The target is a JAB domain-containing protein from a Candidatus Lokiarchaeota archaeon. The site considered here comprises helical residues within F71–Y89 and Y118–I123, plus loop residues within K125–F130.

Target sequence: MKVEKDIILVLPEKIVAELKECNRNAAPTEACGLVFGDIKKIETAKDDVQIHYIGKQFYCLKSNIESYGSFALIEDSDKYFEIHQDAVYNRQLRMISIFHSHPVPPYPSSIDIGNMRYLDEDIGKKRNPFKNQIWTIMDMSTEEINGFIYYNKELLQVDLQIKNK

The binder is a 120-residue nanobody, numbered sequentially along its chain, with binding loops CDR1, CDR2 and CDR3.

Starting sequence: QVQLQESGGGLVQAGGSLRLSCAASGSISGIYPTGWYRQAPGKQRELLASISTFGYTNYADSVKDRFTISRDNAKNTVYLQINSLKPEDTAVYYCNSLIYDEGGFLQRYWGQGTQVTVSS

A model of the two together, with the target as the first chain:
Amino acid sequence: MKVEKDIILVLPEKIVAELKECNRNAAPTEACGLVFGDIKKIETAKDDVQIHYIGKQFYCLKSNIESYGSFALIEDSDKYFEIHQDAVYNRQLRMISIFHSHPVPPYPSSIDIGNMRYLDEDIGKKRNPFKNQIWTIMDMSTEEINGFIYYNKELLQVDLQIKNK
Amino acid sequence: QVQLQESGGGLVQAGGSLRLSCAASGSISGIYPTGWYRQAPGKQRELLASISTFGYTNYADSVKDRFTISRDNAKNTVYLQINSLKPEDTAVYYCNSLIYDEGGFLQRYWGQGTQVTVSS
Repeated sequence: MKVEKDIILVLPEKIVAELKECNRNAAPTEACGLVFGDIKKIETAKDDVQIHYIGKQFYCLKSNIESYGSFALIEDSDKYFEIHQDAVYNRQLRMISIFHSHPVPPYPSSIDIGNMRYLDEDIGKKRNPFKNQIWTIMDMSTEEINGFIYYNKELLQVDLQIKNK
Repeated sequence: QVQLQESGGGLVQAGGSLRLSCAASGSISGIYPTGWYRQAPGKQRELLASISTFGYTNYADSVKDRFTISRDNAKNTVYLQINSLKPEDTAVYYCNSLIYDEGGFLQRYWGQGTQVTVSS
């Protein structure tokens, strides 16, 4: 797996605890959810730029393979609107990461990679609002977390920083 | 302005088939989940089939194996193929989509409905 050192997923310890709780409450099924926050360019040295995906709010979704990697199925739309109202309208945040857990090591499955590739495509002339999302993947048993982004037809692992803020 | 428009309803003999269409138009961004519903007189509106942003499908048990939902992203159209129709399938059929507009606002849109009438 190629690593992209200039893209950083920053998760406060509070958010990591919420990811773990979501994982544990979904067992024995896979958990899923959405992380909202900010994306900032940080200049660290002359001509060096990092892009920080900074998590600020997490919303646990009920486990469902058909809501996997998307906000909601139509049947869950009230919860989806509540999340959107809270994160975007009330808190002025944007979606930065799609979270789910696996019974295997915290790496994307072939299904995940297919979904990432599908979301990276420019379908017609319309923008895909899920493009350039970090996929936060947790091992259901160890609760180890990794982040991935699909960019320029390439799957990259991003750097994860857990902060006590 | 985003609009959804259903088409493809009509009168059909029992055992027949129809293909319903839900076309989205206006200033829309991205791909979107869609559900097909129906409502018969005196009954609650029920969800029949849905297709997620990723193209995953879900079906109500009552129509599993007879109905098929699909999507053509290039045409911003979602279809419902309804086969082996029975008189109890007679209803107004609606589509509903969750769509981000160009300003990034998420909205729920309903079509006006299309009548399906199945004669015995």

Every structure and outcome here is computed, and none is measured. Each mutant is built on and compared with the baseline, the best design so far. At first this is the starting nanobody, which has no reliably modelled position on the target.

Problem: What does S52R/T57R do in the binder's CDR2?

Solution: It ranks worse. Two small hydroxyl side chains become long and positive, but neither design docks reliably, so contacts cannot explain the drop.

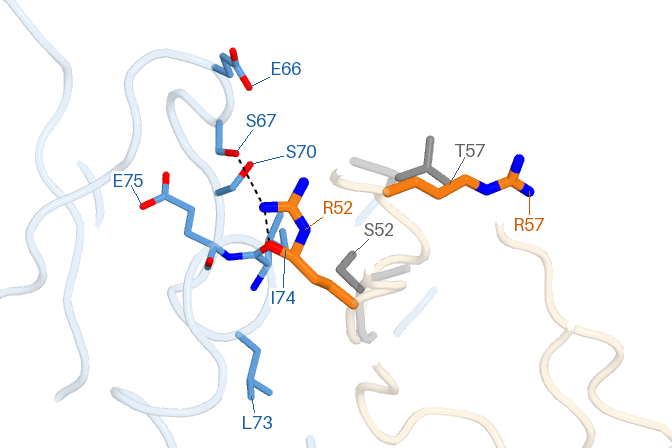
S52R/T57R near target E66, I74 and E75, with old side chains gray, new ones orange and target residues blue. The close-ups each come from a single predicted structure, whose polar contacts are dashed; some don't hold up in repeat predictions, and the text doesn't count them.

Problem: How does I28F/L106T, in CDR1 and CDR3, fare?

Solution: The pair is predicted to be deleterious. Position 28 turns aromatic and 106 becomes smaller and more polar, with the binder's placement still uncertain.

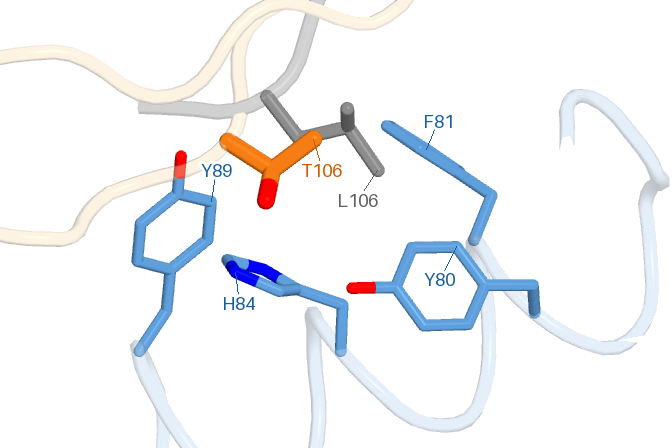
L106T near target Y80, F81, H84 and Y89.

Problem: What about G26N in CDR1 with L98I in CDR3?

Solution: This mutant ranks worse. Losing glycine restricts the backbone and isoleucine moves a branch closer to it, but there is no dependable interface to interpret.

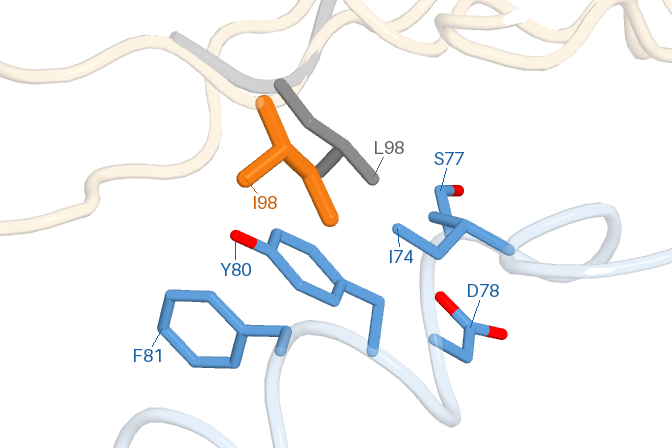
L98I near target S77, Y80 and F81.

Problem: How does CDR3 respond to F105P/L106R?

Solution: The predicted effect is deleterious. Two hydrophobic side chains give way to a rigid proline and a positive charge, and docking remains unresolved.

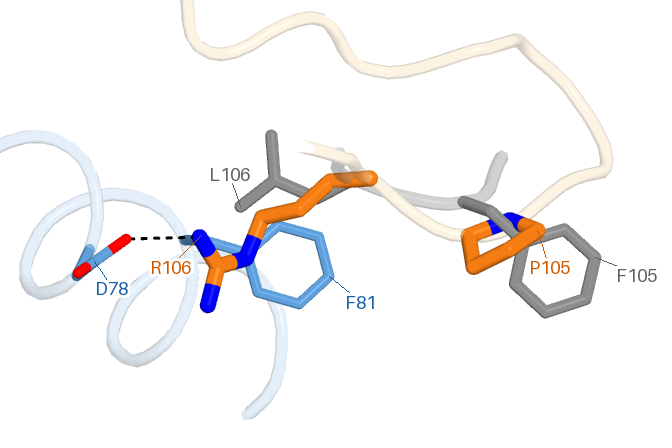
F105P/L106R near target D78 and F81, with the old binder laid onto the new pose.

Problem: What follows from Y56N in CDR2 with L106H in CDR3?

Solution: The design ranks worse. Both positions give up hydrophobic surface, though without a trustworthy pose the cause is unknown.

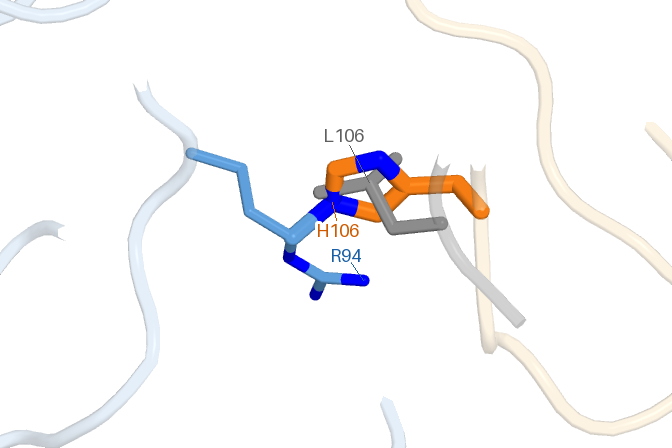
L106H near target R94, with the old binder laid onto the new pose.

Problem: Where does F54W/G104S, in CDR2 and CDR3, leave us?

Solution: It ranks worse than the baseline. A larger ring and a small polar side chain bring no settled binding mode.

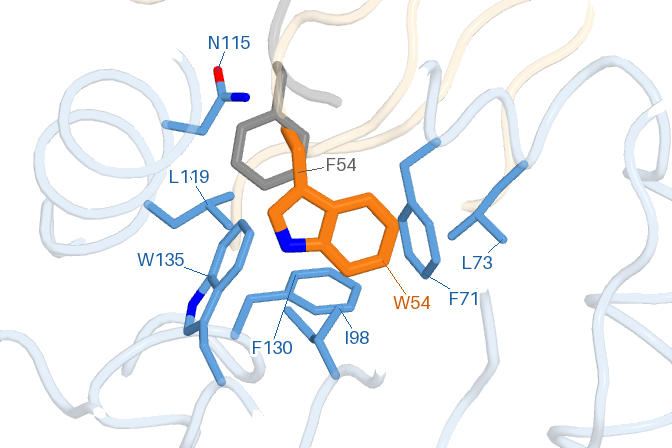
F54W near target F71, L119 and W135.

Problem: What happens with L98F/L106V in CDR3?

Solution: These substitutions are predicted to be deleterious. One hydrophobic side chain grows and another shrinks, and contacts still cannot be assigned.

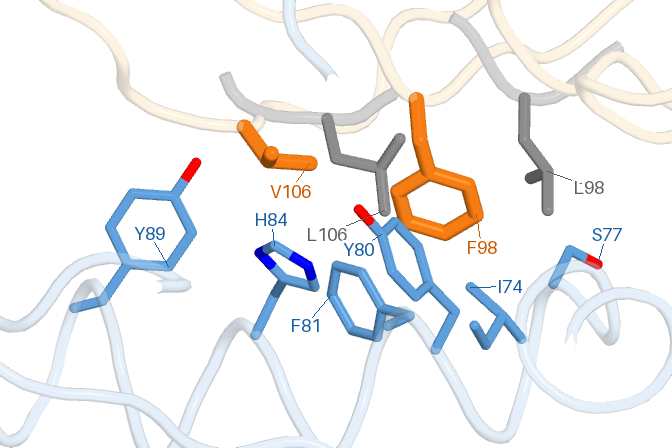
L98F/L106V near target Y80, F81 and H84.

Problem: And G26S in CDR1 with L106F in CDR3?

Solution: The mutant ranks worse. It adds a hydroxyl and an aromatic ring, but the model cannot place it with confidence.

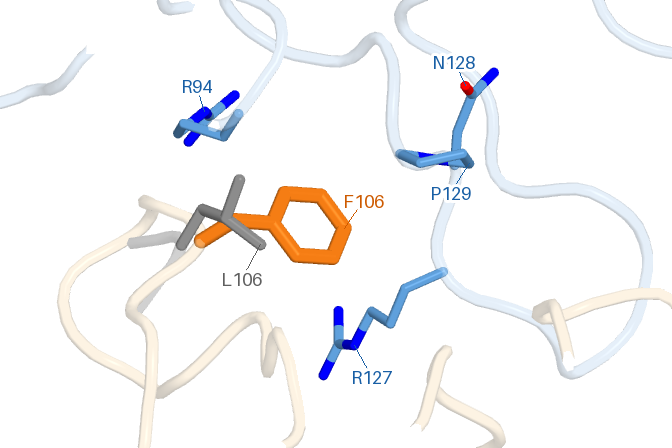
L106F near target R127, N128 and P129, with the old binder laid onto the new pose.

Problem: What does Y32F/G104L, in CDR1 and CDR3, do?

Solution: It ranks far better and becomes the baseline. The binder now adopts a defined pose, with its L104 lying against target R127. Leucine may suit arginine's hydrocarbon stem, and may also stiffen the loop. Binder F32, lacking tyrosine's hydroxyl, makes no consistent target contact, but the two substitutions' contributions cannot be separated.

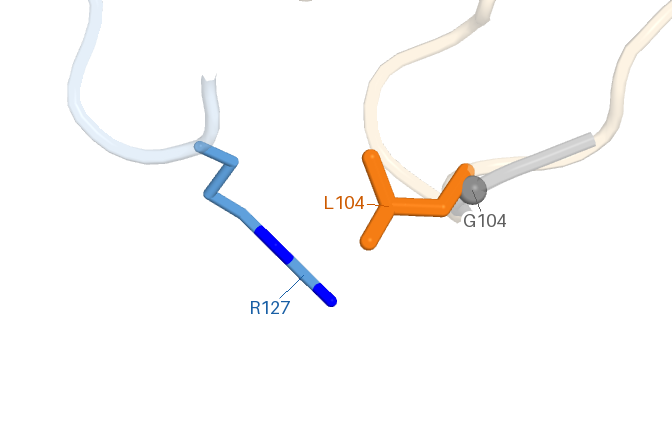
G104L beside target R127.

Problem: How does Y100S/L106W in CDR3 compare?

Solution: It is predicted to be strongly deleterious. In the baseline, binder Y100 hydrogen-bonds to target Y80 and rests against Y80, H84 and P129, while binder L106 meets target Y80, F81 and H84. The mutant loses its reliable pose. Serine is probably too short to fill tyrosine's place, and tryptophan may crowd its neighbours.

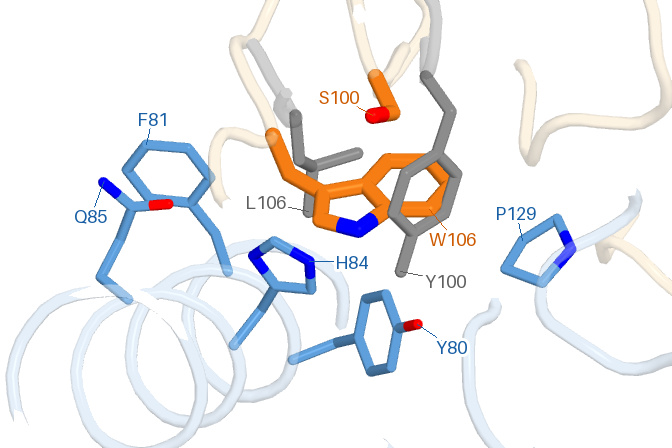
Y100S/L106W near target Y80, F81, H84 and P129, with the mutant laid onto the earlier design's pose.

Problem: What comes of G30V/P33F in CDR1?

Solution: The pair is predicted to be beneficial and is carried forward. Binder G30 only grazes target K125, whereas V30 contacts target I123 and N128. Position 33 trades target A72, L73 and I74 for E75 and S77.

The pose shifts. Binder F32 now reaches target I74 and Y80, and binder Y56 reaches target F71. Binder F54 leaves target W135, and Y56 loses its hydrogen bond to target N115. The gain may reflect better hydrophobic packing across this rearranged interface.

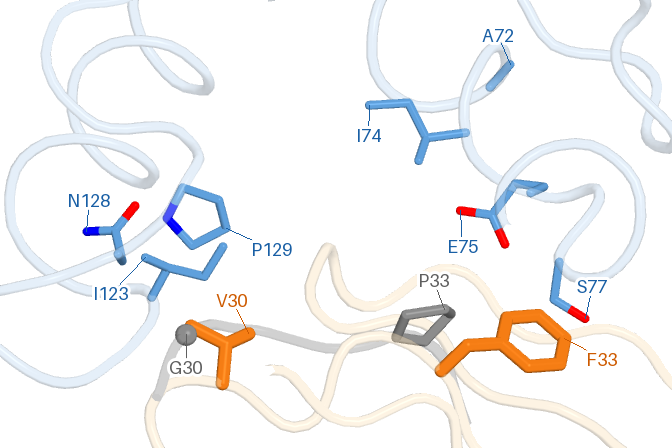
G30V/P33F near target E75, S77, I123 and N128.

Problem: What is the effect of Y56E/Y100T, in CDR2 and CDR3?

Solution: The mutant ranks far worse. Binder Y56 lies against target F71 and E75, but E56 merely brushes target Y68, perhaps repelled by E75. Binder T100 retains only a faint contact with target P129, giving up the Y80 hydrogen bond and packing with Y80, H84 and F130. Either lost ring could account for the fall.

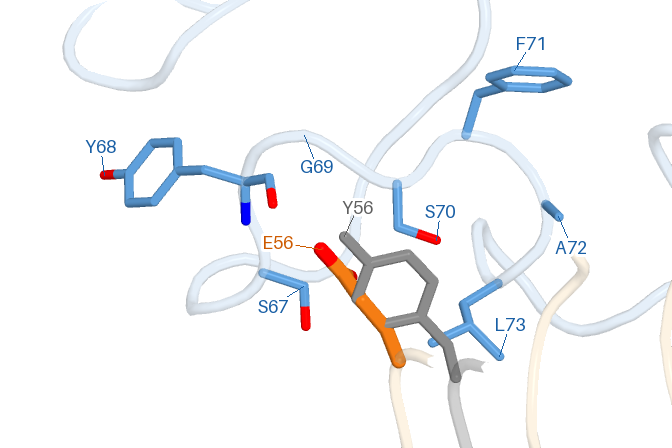
Y56E near target Y68, F71 and A72.

Problem: How does F32L/L106F, in CDR1 and CDR3, fare?

Solution: It is predicted to be neutral, so the baseline stays. Binder L32 keeps target Y80 and F130 but loses I74. Binder F106 keeps leucine's partners and adds a backbone hydrogen bond to target Y89. Gains and losses may cancel, and this aromatic patch apparently has room for phenylalanine in the present pose.

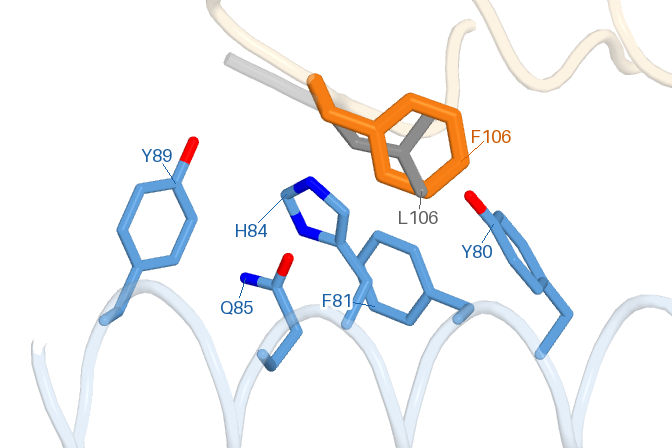
L106F near target Y80, F81, H84 and Y89.

Problem: What does T53I/G55L do in CDR2?

Solution: It ranks better and becomes the baseline. Binder I53 preserves threonine's backbone hydrogen bond to target Y118 and its contact with I123, and adds F130. Binder L55 settles against target Y118, where glycine makes no steady contact. Elsewhere, binder F105 gains target V88, while binder V30 loses target N128 and framework R71 loses its hydrogen bond to target Y118. Covering more nonpolar surface plausibly outweighs those losses.

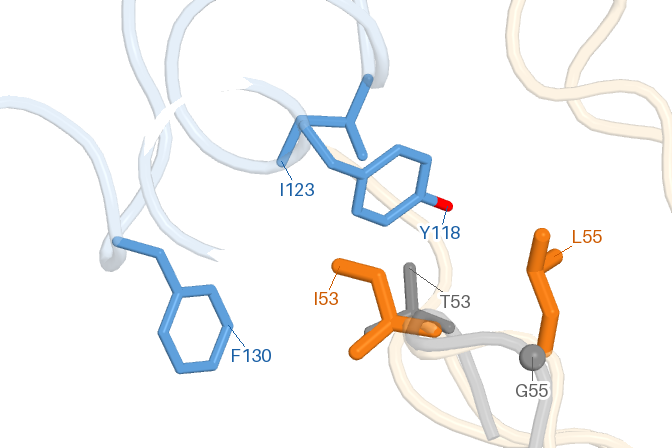
T53I/G55L beside target Y118, I123 and F130.

Problem: What about Y56R/N58K, also in CDR2?

Solution: The predicted effect is neutral, and the baseline is unchanged. Binder Y56 already contacts target E75, while N58 has no regular partner. Both R56 and K58 form salt bridges with E75, and R56 also touches target F71. Such ion pairs may barely repay the cost of shedding water and ordering long side chains.

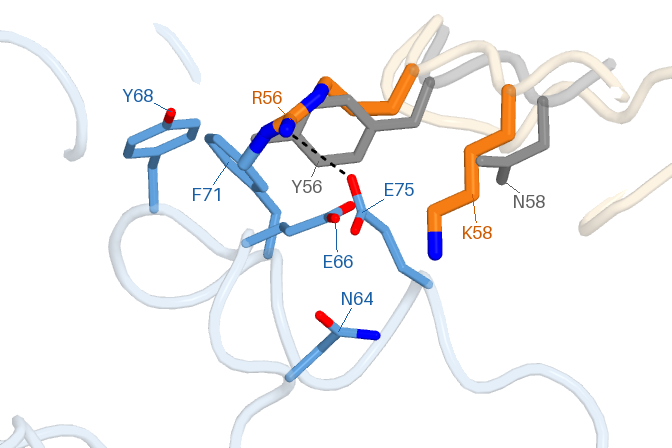
Y56R/N58K near target F71 and E75.

Problem: How does V30Y/F54Y, in CDR1 and CDR2, turn out?

Solution: It ranks far worse. Binder Y30 keeps valine's contact with target I123 and adds N128, P129 and F130. Binder Y54 retains target F71 and L119 but exchanges I74 for A72, and binder F105 loses target V88. The contacts alone do not explain so large a drop. Tyrosine may be too bulky at 30, or its hydroxyl poorly suited to the nonpolar surroundings of 54.

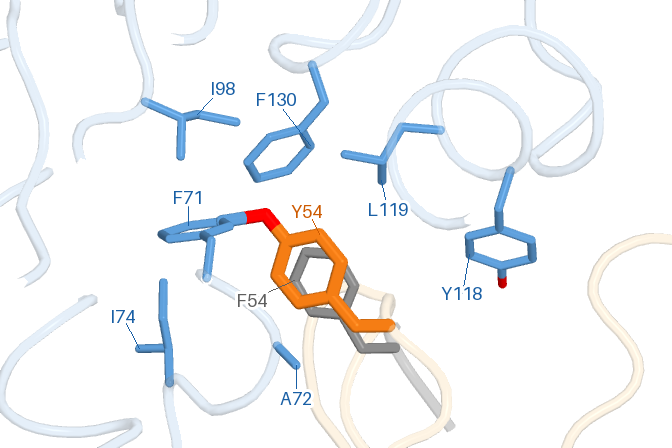
F54Y near target F71, A72, I74 and L119.

Problem: What follows from L55F/Y100N, in CDR2 and CDR3?

Solution: The pair is predicted to be deleterious. Binder F55 meets target Y118 as leucine does. Binder N100, however, loses target Y80 and only skims H84 and P129, while binder E102 loses its backbone hydrogen bond to target R127. Removing the tyrosine is the likelier cause, although it is never tested alone.

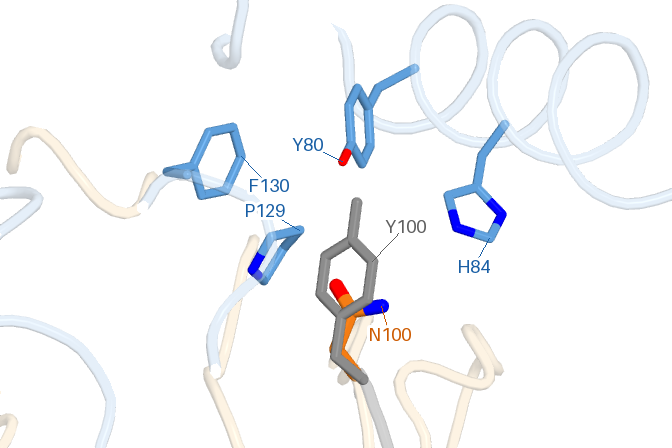
Y100N near target Y80, H84 and P129.

Problem: What happens with V30K/R108Y, in CDR1 and CDR3?

Solution: This mutant ranks far worse. Binder K30 leaves target I123, touching F130 and hydrogen-bonding to the backbone of target Y118 and E121. Binder Y108 replaces arginine's salt bridge to target D78 with a hydrogen bond and contacts target F81. The pose shifts, costing binder I53 its Y118 hydrogen bond and I123 contact, and binder F54 its F71 contact. A charge in a nonpolar patch and a lost ion pair could both contribute.

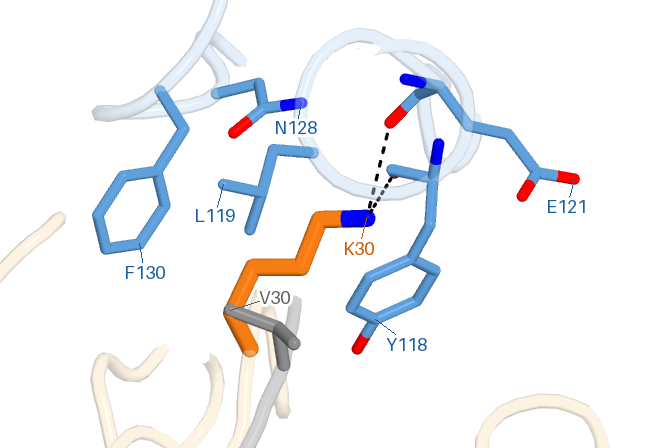
V30K near target Y118, E121 and F130, with the old binder laid onto the new pose.

The best design carries G30V/Y32F/P33F/T53I/G55L/G104L. It ranks far better than the start and has a confidently predicted interface.

Final sequence: QVQLQESGGGLVQAGGSLRLSCAASGSISVIFFTGWYRQAPGKQRELLASISIFLYTNYADSVKDRFTISRDNAKNTVYLQINSLKPEDTAVYYCNSLIYDEGLFLQRYWGQGTQVTVSS

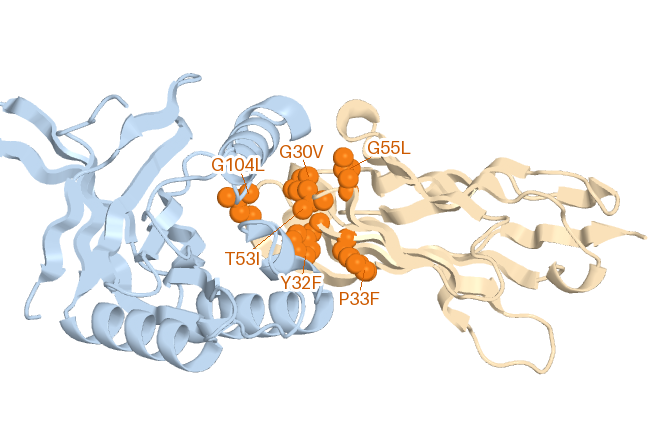
The final complex, with the target pale blue, the binder pale orange and side chains that differ from the start as orange spheres.

For this target, the predictions favor broad hydrophobic coverage secured by a few polar contacts, though paired substitutions leave individual credit uncertain. In the binder's CDR1, they favor compact valine at 30 against target I123, phenylalanine at 32 against I74, Y80 and F130, and phenylalanine at 33 against S77. In CDR2, nonpolar I53, F54 and L55 cover target F71, I74, Y118, L119, I123 and F130.

In CDR3, they favor tyrosine at 100, whose ring and hydroxyl both engage target Y80, and leucine at 104 along the target's R127–P129 loop. Binder L98, F105 and L106 cover the helical face from target S77 to Y89, with phenylalanine apparently tolerated at 106, and binder R108 pairs with target D78.

The predictions argue against small polar residues at binder position 100 and, more tentatively, against bulk or charge at 30, a hydroxyl at 54, an acid at 56 and losing the positive charge at 108. Extra salt bridges to target E75 bring no predicted gain.